# Nanobody mutations at a strand-and-loop surface of RecJ

The nanobody covered a surface of β-strands and their connecting loops on RecJ, a single-stranded DNA exonuclease from Gammaproteobacteria. Leucine, methionine and isoleucine side chains lay there among charged and polar groups, with a stretch of helix at one edge.

Target sequence: MTEWLDPALLQGEVVSDGPLAAAEMSMEVAQMLRDAGPWGQMFPEPLFDGRFRLLQQRLVGERHLKVMVEPVDGGPLLDGIAFNVDTSIWPDNGVREVQLAYKLDINEFRGNRSLQLIIDHLWPN

Starting nanobody sequence: EVQLVESGGGVVQPGGSLRLSCAASGFTFSDYDTYWYRQAAGIERELIAAIYINGATVYVDSVKGRFTISRDNSENTMYLQMNSLRAEDTGLYYCARGGEVYTGGFYYDRGVSSWGQGTLVTVSS

In silico complex, binder last:
């Protein structure tokens, strides 16, 4: 159970459920989170945070940022997508590290399964 | 119909080399981000290398300097050159294709949209 954060830290900031260890960034954990649902407005899906090396970034569909990231302390390569980014800021090829707020998601498209980060917020670090 | 067929797996001693091939039909490799994954027994598939539409490549730390992803657009084939193989490289190797743009102009690249069946690499003395 996550402890309540200092109210001053909540004002104007993103609240997360904390970091995942590199070993927890897995299909198994993503499936466990999905199975723990249902998630909704009253019970939002867990949102994690962490620092990542930004290895690649590319706009897709005009304003969504597709990324490849790696935890700064080592871990798996992770595909990620941030929807509706500010295209005056992103992509930014000078950025090598980001702070992400993300959900750990399983892409199940036409019978194919893969792990992806759904990025709610990203910041240059 | 989209198909990916891996080949080139086999048994090799530690320190040896193999080159894996992935032949594609139903799409052109240079139009998609494409990937190599591997799966050791009892472990989830892990992304180990990617080659992007623009030709940029990324690798997980455990294979950097040893593995090289490439593609030959004239043969519509993606490769993984594996050098300095280690016992922990043993597993099934899969090639994979990234996702597609969704209806209404919104792009939603949800990781892998197609998988091959895999080719087995065994590294043993």
């Amino acid at each position: 159970m996550t402890e309540w954060l200092d109210p001053a830290l909540l004002q104007g900031e993103v609240v997360s459920d904390g970091p995942l260890a590199a070993a927890e960034m897995s299909m198994e954990v993503a499936q466990m989170l999905r199975d723990a649902g249902p998630w909704g407005q009253m019970f939002p899906e867990p949102l994690f945070d962490g620092r990542f090396r930004l290895l690649q970034q590319r706009l897709v569909g005009e304003r969504h940022l597709k990324v490849m990231v790696e935890p700064v302390d080592g871990g798996p390569l992770l595909d990620g997508i941030a929807f509706n980014v500010d295209t005056s800021i992103w992509p930014d090829n000078g950025v090598r590290e980001v702070q992400l707020a993300y959900k750990l998601d399983i892409n199940e498209f036409r019978g194919n399964r893969s792990l992806q980060l759904i990025i709610d917020h990203l910041w240059p670090n | 119909e989209v198909q990916l067929v891996e080949s080139g797996g086999g048994v090799v001693q530690p320190g040896g080399s193999l080159r894996l091939s992935c032949a594609a039909s139903g799409f052109t490799f240079s139009d998609y981000d494409t990937y190599w994954y591997r799966q050791a027994a009892g472990i989830e598939r892990e992304l180990i290398a990617a080659i992007y539409i623009n030709g940029a490549t990324v690798y997980v730390d455990s294979v950097k300097g040893r593995f090289t992803i490439s593609r030959d657009n004239s043969e519509n084939t993606m490769y993984l050159q594996m050098n300095s193989l280690r016992a922990e490289d043993t597993g099934l190797y899969y090639c994979a294709r990234g996702g597609e743009v969704y209806t209404g102009g919104f792009y939603y690249d949800r990781g892998v949209s197609s998988w091959g069946q895999g080719t087995l690499v065994t590294v043993s003395s």

All structures and effects on binding were computational predictions, and none was measured. Residues are numbered sequentially along each chain, without an antibody numbering scheme. Each step mutated the parent sequence, meaning the best design up to that point.

## Step 1: Y52S

Y52S in CDR2 was predicted to be deleterious. The binder's Tyr52 had rested against target Gln56 and Met68, whereas the serine variant could not be placed reliably. Serine was probably too small to cover the methionine as the ring had.

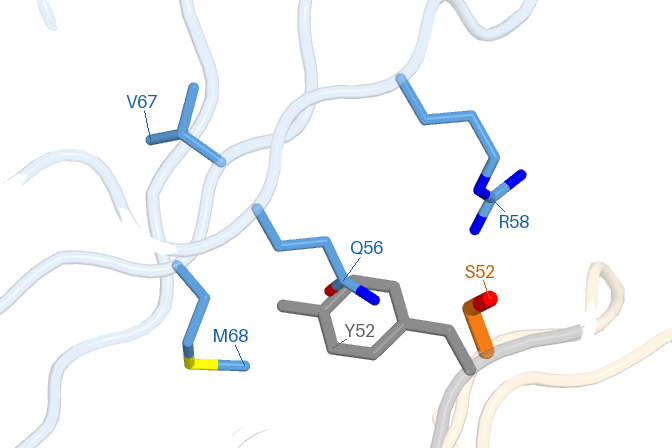
Y52S near target Gln56, Arg58 and Met68, with the old side chain in gray, the new one in orange and target residues in blue. Only one of the repeated predictions is pictured each time, with dashes for its possible hydrogen bonds; the text follows the consensus of the predictions, so the two can differ.

## Step 2: Y108D

Predicted binding was weaker with Y108D in CDR3. Tyr108 had leaned on target Phe83, and with aspartate no dependable complex emerged. A carboxylate is costly to strip of water and likely made a poor partner for a phenyl ring.

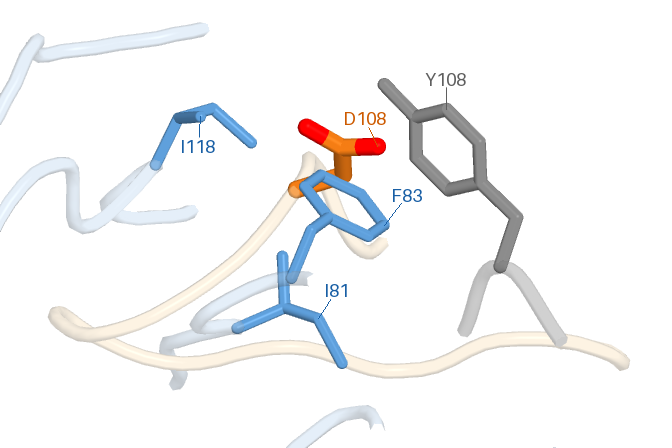
Y108D laid onto the parent's pose, near target Ile81, Phe83 and Ile118.

## Step 3: R110D

The predicted effect of R110D was negative. Arg110 in CDR3 had formed a salt bridge with target Asp105 and met target Asn107 through packing and a backbone hydrogen bond. The variant's position was uncertain, but reversing the charge could have turned attraction to Asp105 into repulsion.

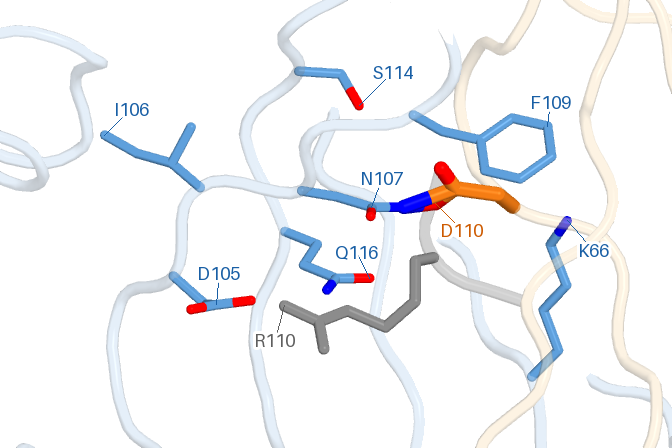
R110D beside target Lys66, Asp105 and Asn107.

## Step 4: Y52F, I53D and R110G

Together, Y52F, I53D and R110G weakened predicted binding. They removed the hydroxyl from the ring over target Gln56 and Met68, put an acid where Ile53 had grazed target Arg58, and deleted the side chain that paired with target Asp105. No trustworthy pose resulted, and the loss could not be assigned to any one mutation.

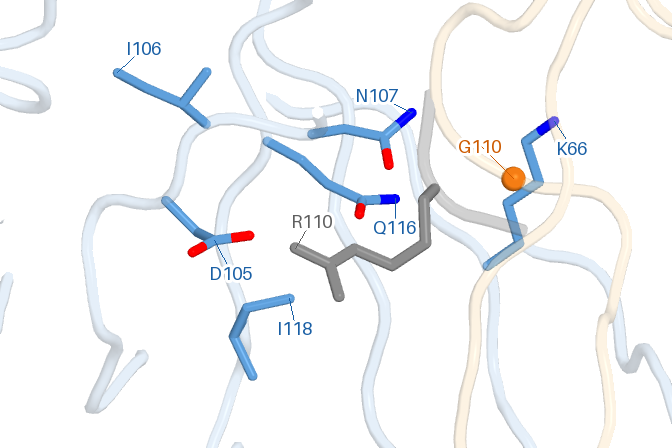
R110G laid onto the parent's pose, near target Asp105, Asn107 and Gln116.

## Step 5: Y52N

Y52N was predicted to be deleterious, so the starting design remained the parent sequence. As with serine, replacing the ring against target Gln56 and Met68 left the complex poorly defined. Both results suggested that a small polar group could not substitute for a broad aromatic face.

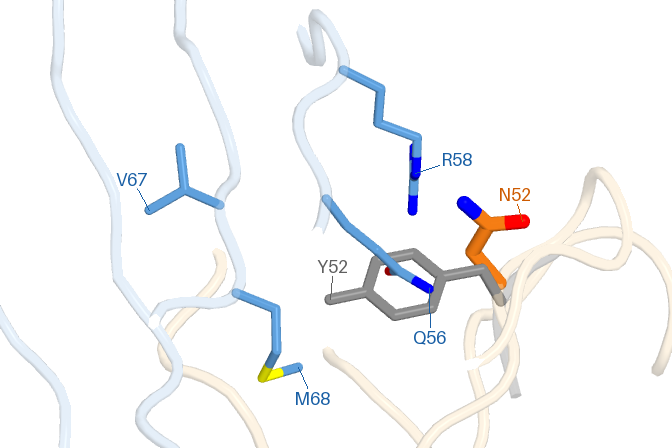
Y52N beside target Gln56, Arg58 and Met68.

## Step 6: R110W

Predicted binding was much stronger with R110W, which entered the parent sequence. The salt bridge to target Asp105 gave way to an indole lying across target Asp79, Gly80, Ile81, Gln116 and Ile118. Burying a large ring against the isoleucines plausibly outweighed the lost charge pair.

Other contacts changed too and may have contributed. Binder Tyr35 and Arg45 gained hydrogen bonds to target Asp79 and Asn112, respectively, while binder Asp109 lost its salt bridge to target Lys66.

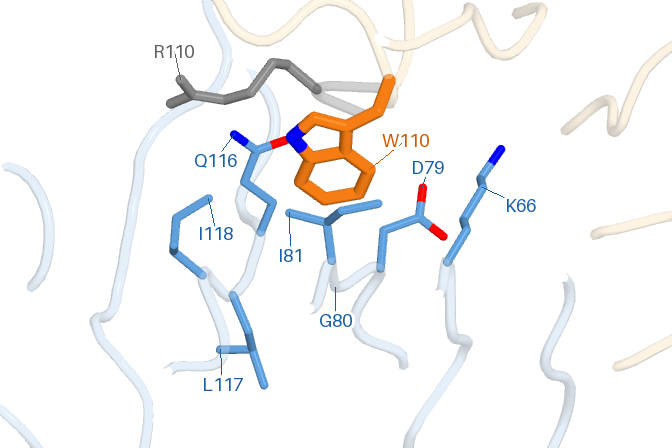
R110W among target Asp79, Gly80, Ile81, Gln116 and Ile118.

## Step 7: Y52F, Y102D and W110R

The combination of Y52F, Y102D and W110R had a positive predicted effect and was carried forward. Phe52 kept the contacts with target Gln56 and Met68, so these did not require the hydroxyl. In CDR3, Asp102 brushed target Gly61, where tyrosine had lacked a steady partner, and Arg110 gave up the tryptophan's packing to pair with target Asp105 again.

Because arginine had ranked well below tryptophan in step 6, the gain probably came from position 52, position 102 or both. This step alone could not separate them.

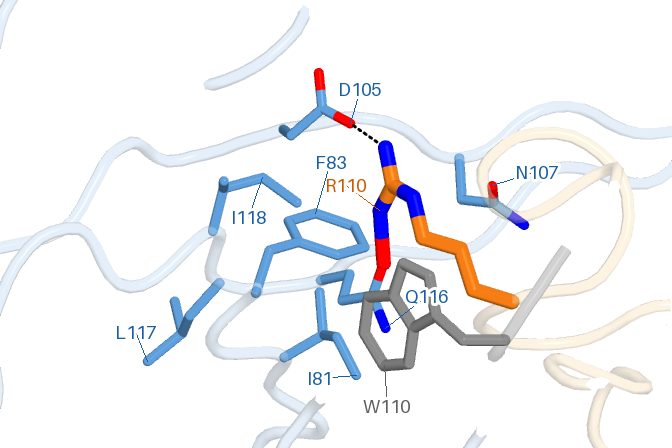
W110R near target Ile81, Asp105, Asn107 and Ile118.

## Step 8: V101G

V101G gave weaker predicted binding. Val101 in CDR3 had made a hydrophobic contact with target Val60, whereas glycine only skimmed target Arg58. Lost packing, a more flexible loop or both could account for the decline.

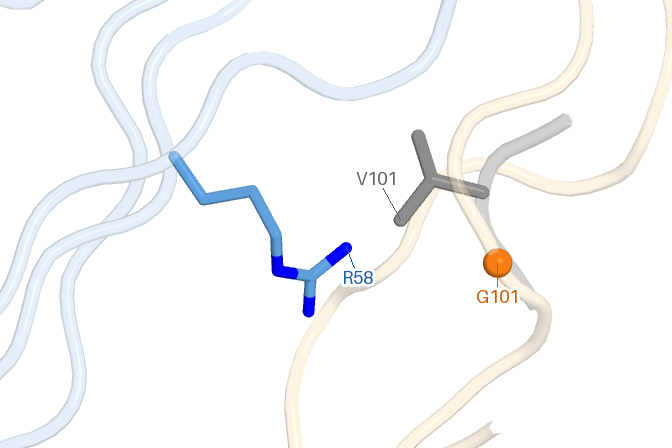
V101G near target Arg58, with the parent laid onto the new pose.

## Step 9: D33M

D33M was predicted to be strongly deleterious. Asp33 in CDR1 had held a salt bridge to target Arg58, and the methionine variant found no reliable placement. A longer, uncharged side chain presumably deprived the arginine of its counter-charge.

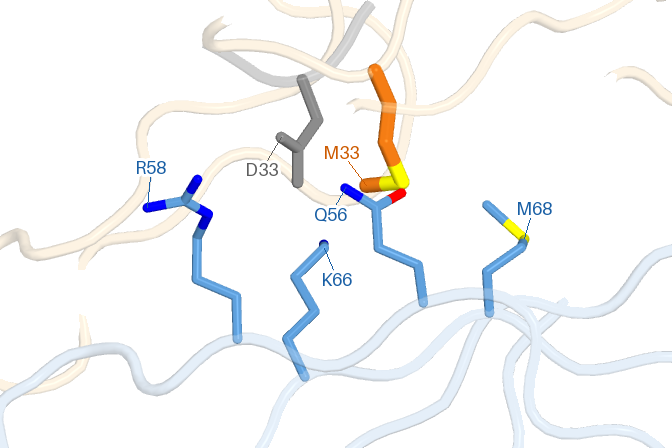
D33M near target Gln56, Arg58, Lys66 and Met68.

## Step 10: G111E

Predicted binding fell sharply with G111E. Gly111 in CDR3 had been in light contact with target Asp79, Asn107, Ser114 and Gln116. The variant's pose was unresolved, but glutamate probably crowded this space while bringing a like charge toward Asp79.

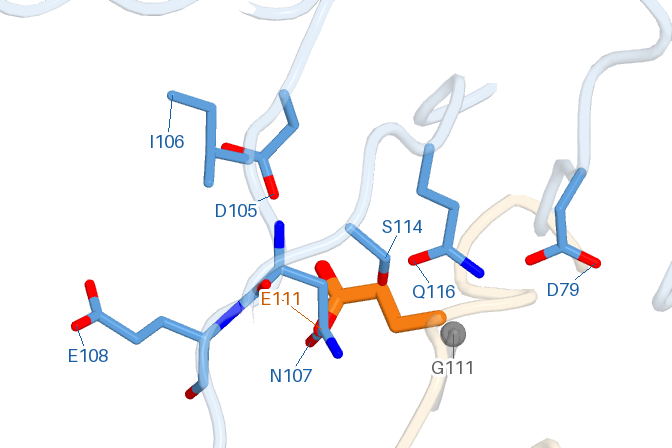
G111E laid onto the parent's pose, among target Asp79, Asn107, Ser114 and Gln116.

## Step 11: R110H

R110H was predicted to be beneficial and was kept. Histidine gave up the arginine's bonds to target Asp105 and Asn107 and settled against target Phe109, a suitable partner for a flat ring. Elsewhere, binder Glu100 gained a salt bridge to target Arg58 and contact with Lys66, and binder Val58 reached target Met68, while binder Ile53 and Val101 lost their packing.

Histidine and tryptophan had thus each outranked arginine, although they touched different target residues. The benefit may have come partly from the ring and partly from the rearrangement around it.

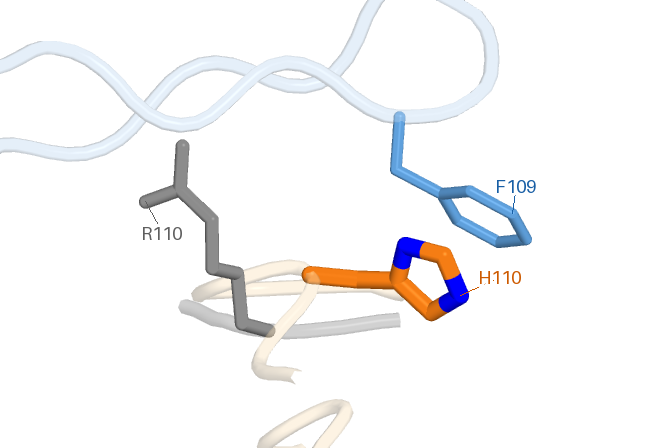
R110H beside target Phe109, with the parent laid onto the new pose.

## Step 12: A56R

The predicted effect of A56R was strongly negative. Ala56 in CDR2 had only just reached target Gln56, and arginine left the binding geometry in doubt. Its bulk, or its positive charge near the strand bearing target Arg58, may have been responsible, though the contacts did not establish a cause.

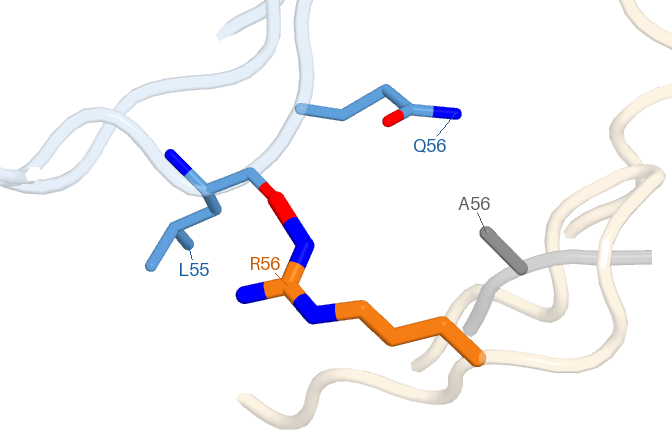
A56R beside target Leu55 and Gln56.

## Step 13: Y107F

With Y107F, predicted binding was weaker. Tyr107 in CDR3 had nestled against target Val60, Gly61, His64 and Ile81, but phenylalanine held no consistent contact. The nanobody shifted, and its Glu100 parted from target Arg58 and Lys66. The hydroxyl seemed to help seat this ring, although no specific hydrogen bond explained why.

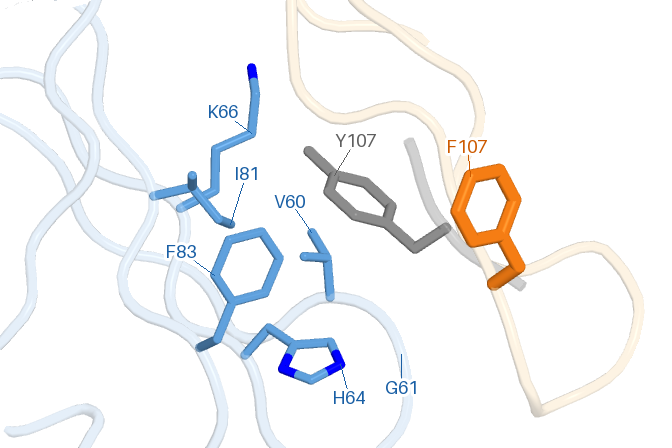
Y107F near target Val60, Gly61, His64 and Ile81.

## Step 14: S113Y

S113Y made predicted binding much weaker. Like serine, tyrosine at this CDR3 position touched target Phe109 and made a backbone hydrogen bond to target Asn112, so the local contacts did not explain the loss. Binder Glu100 did lose its hold on target Arg58 and Lys66, which hinted that the added bulk disturbed the rest of the loop.

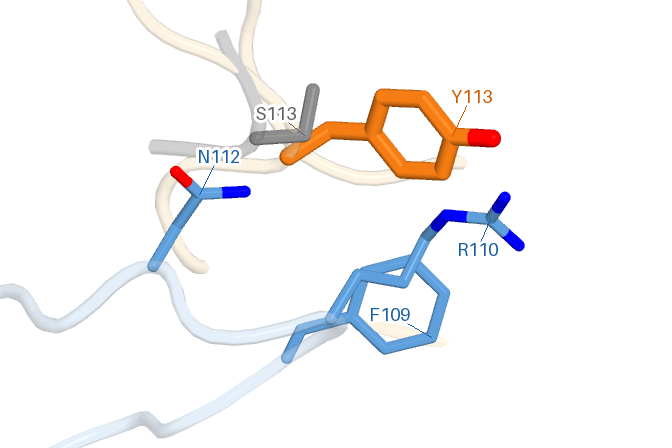
S113Y beside target Phe109 and Asn112.

## Step 15: D33E

D33E had a strongly negative predicted effect. Glutamate preserved the charge with which Asp33 had engaged target Arg58, yet the complex could no longer be modelled with confidence. Read alongside D33M, this suggested that length mattered here and that charge alone was insufficient.

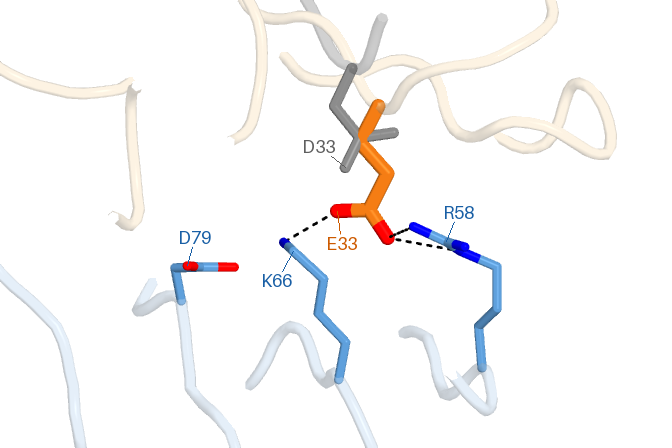
D33E near target Arg58, Lys66 and Asp79.

## Step 16: V58S

V58S was predicted to be highly deleterious. Val58 in CDR2 had sat against target Leu55 and Met68, while serine made only glancing contact with target Leu55 and Leu77. The pose moved, and the salt bridge from binder Glu100 to target Arg58 disappeared. A small hydroxyl side chain was probably a poor cover for this hydrophobic patch.

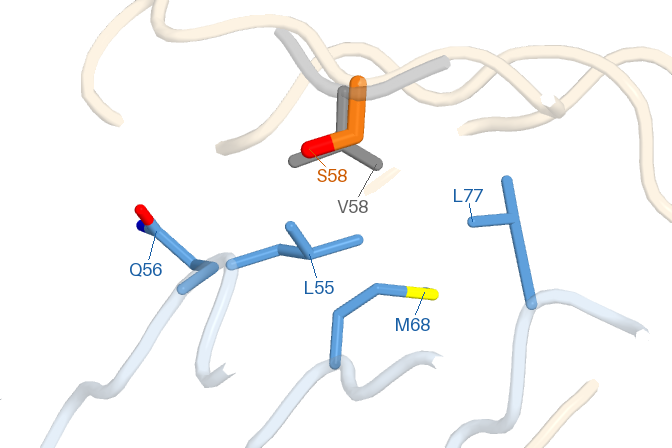
V58S near target Leu55, Met68 and Leu77.

## Step 17: S113H

Predicted binding was far weaker with S113H. Histidine still touched target Phe109 but lost the backbone hydrogen bond to target Asn112. As the nanobody shifted, its Tyr107 came away from target Val60 and His64. Tyrosine and histidine had now both fared badly at position 113, consistent with limited room for a ring.

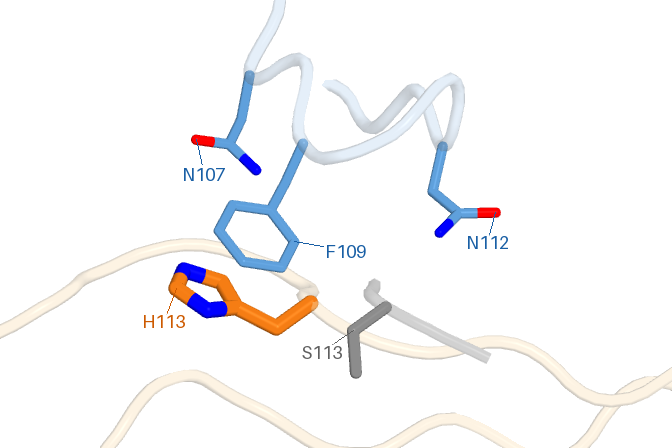
S113H near target Asn107, Phe109 and Asn112.

## Step 18: D102Y

The reversion D102Y had a negative predicted effect. In the parent sequence, Asp102 had formed a hydrogen bond to the backbone of target Gly61, a role that suits a short carboxylate. Tyrosine found no stable partner, the pose changed, and binder Val58 left target Met68. This single mutation supported a contribution from Y102D in step 7, while the separate effect of Y52F remained unknown.

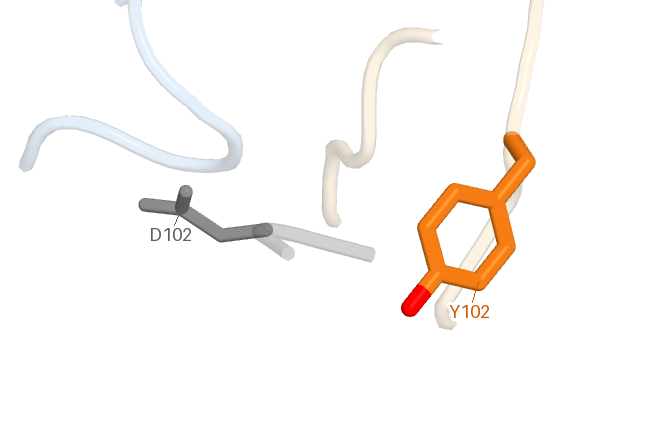
D102Y with the parent laid onto the new pose and no target residue near enough to be drawn.

## The design with Y52F, Y102D and R110H

The best design was the variant from step 11, which differed from the start by Y52F, Y102D and R110H. Its predicted binding was much stronger than that of the starting nanobody, and its interface was modelled with confidence.

Final nanobody sequence: EVQLVESGGGVVQPGGSLRLSCAASGFTFSDYDTYWYRQAAGIERELIAAIFINGATVYVDSVKGRFTISRDNSENTMYLQMNSLRAEDTGLYYCARGGEVDTGGFYYDHGVSSWGQGTLVTVSS

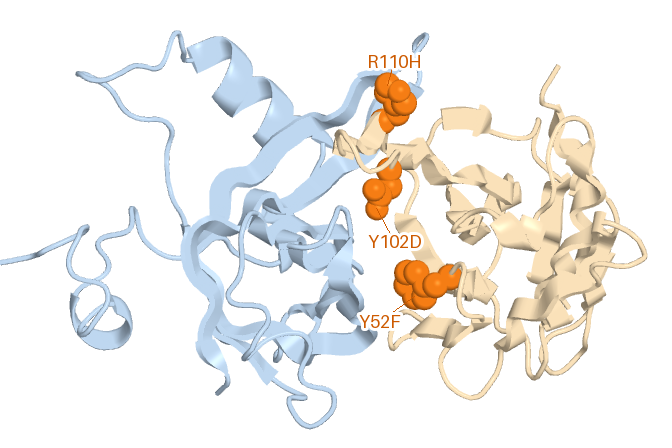
The whole final complex, with RecJ in pale blue, the nanobody in pale orange and side chains that differ from the start as orange spheres.

## What the predictions favored on this surface

The predictions favored nonpolar cover for target Leu55, Met68 and Leu77, supplied by binder Leu47, Phe52, Val58 and Val60. Either phenylalanine or tyrosine made the contacts at position 52. The target's Arg58 and Lys66 were met by acidic binder residues: Asp33 and Glu100 paired with the arginine, and Asp109 with the lysine. Of those acids only Asp33 was varied, and even glutamate could not replace it.

In CDR3, the preferred residues were valine at 101, aspartate at 102 for the target's Gly61 backbone, and tyrosine with its hydroxyl at 107. Tyrosine also outranked aspartate at 108. Position 110 favored a ring over arginine, although histidine and tryptophan were never compared in the same background.

The predictions argued against small polar side chains at binder positions 52 and 58, longer ones at 33, and aspartate at 110. They also favored keeping Ala56, Gly111 and Ser113 small, since every larger replacement tried at those positions carried a heavy predicted cost.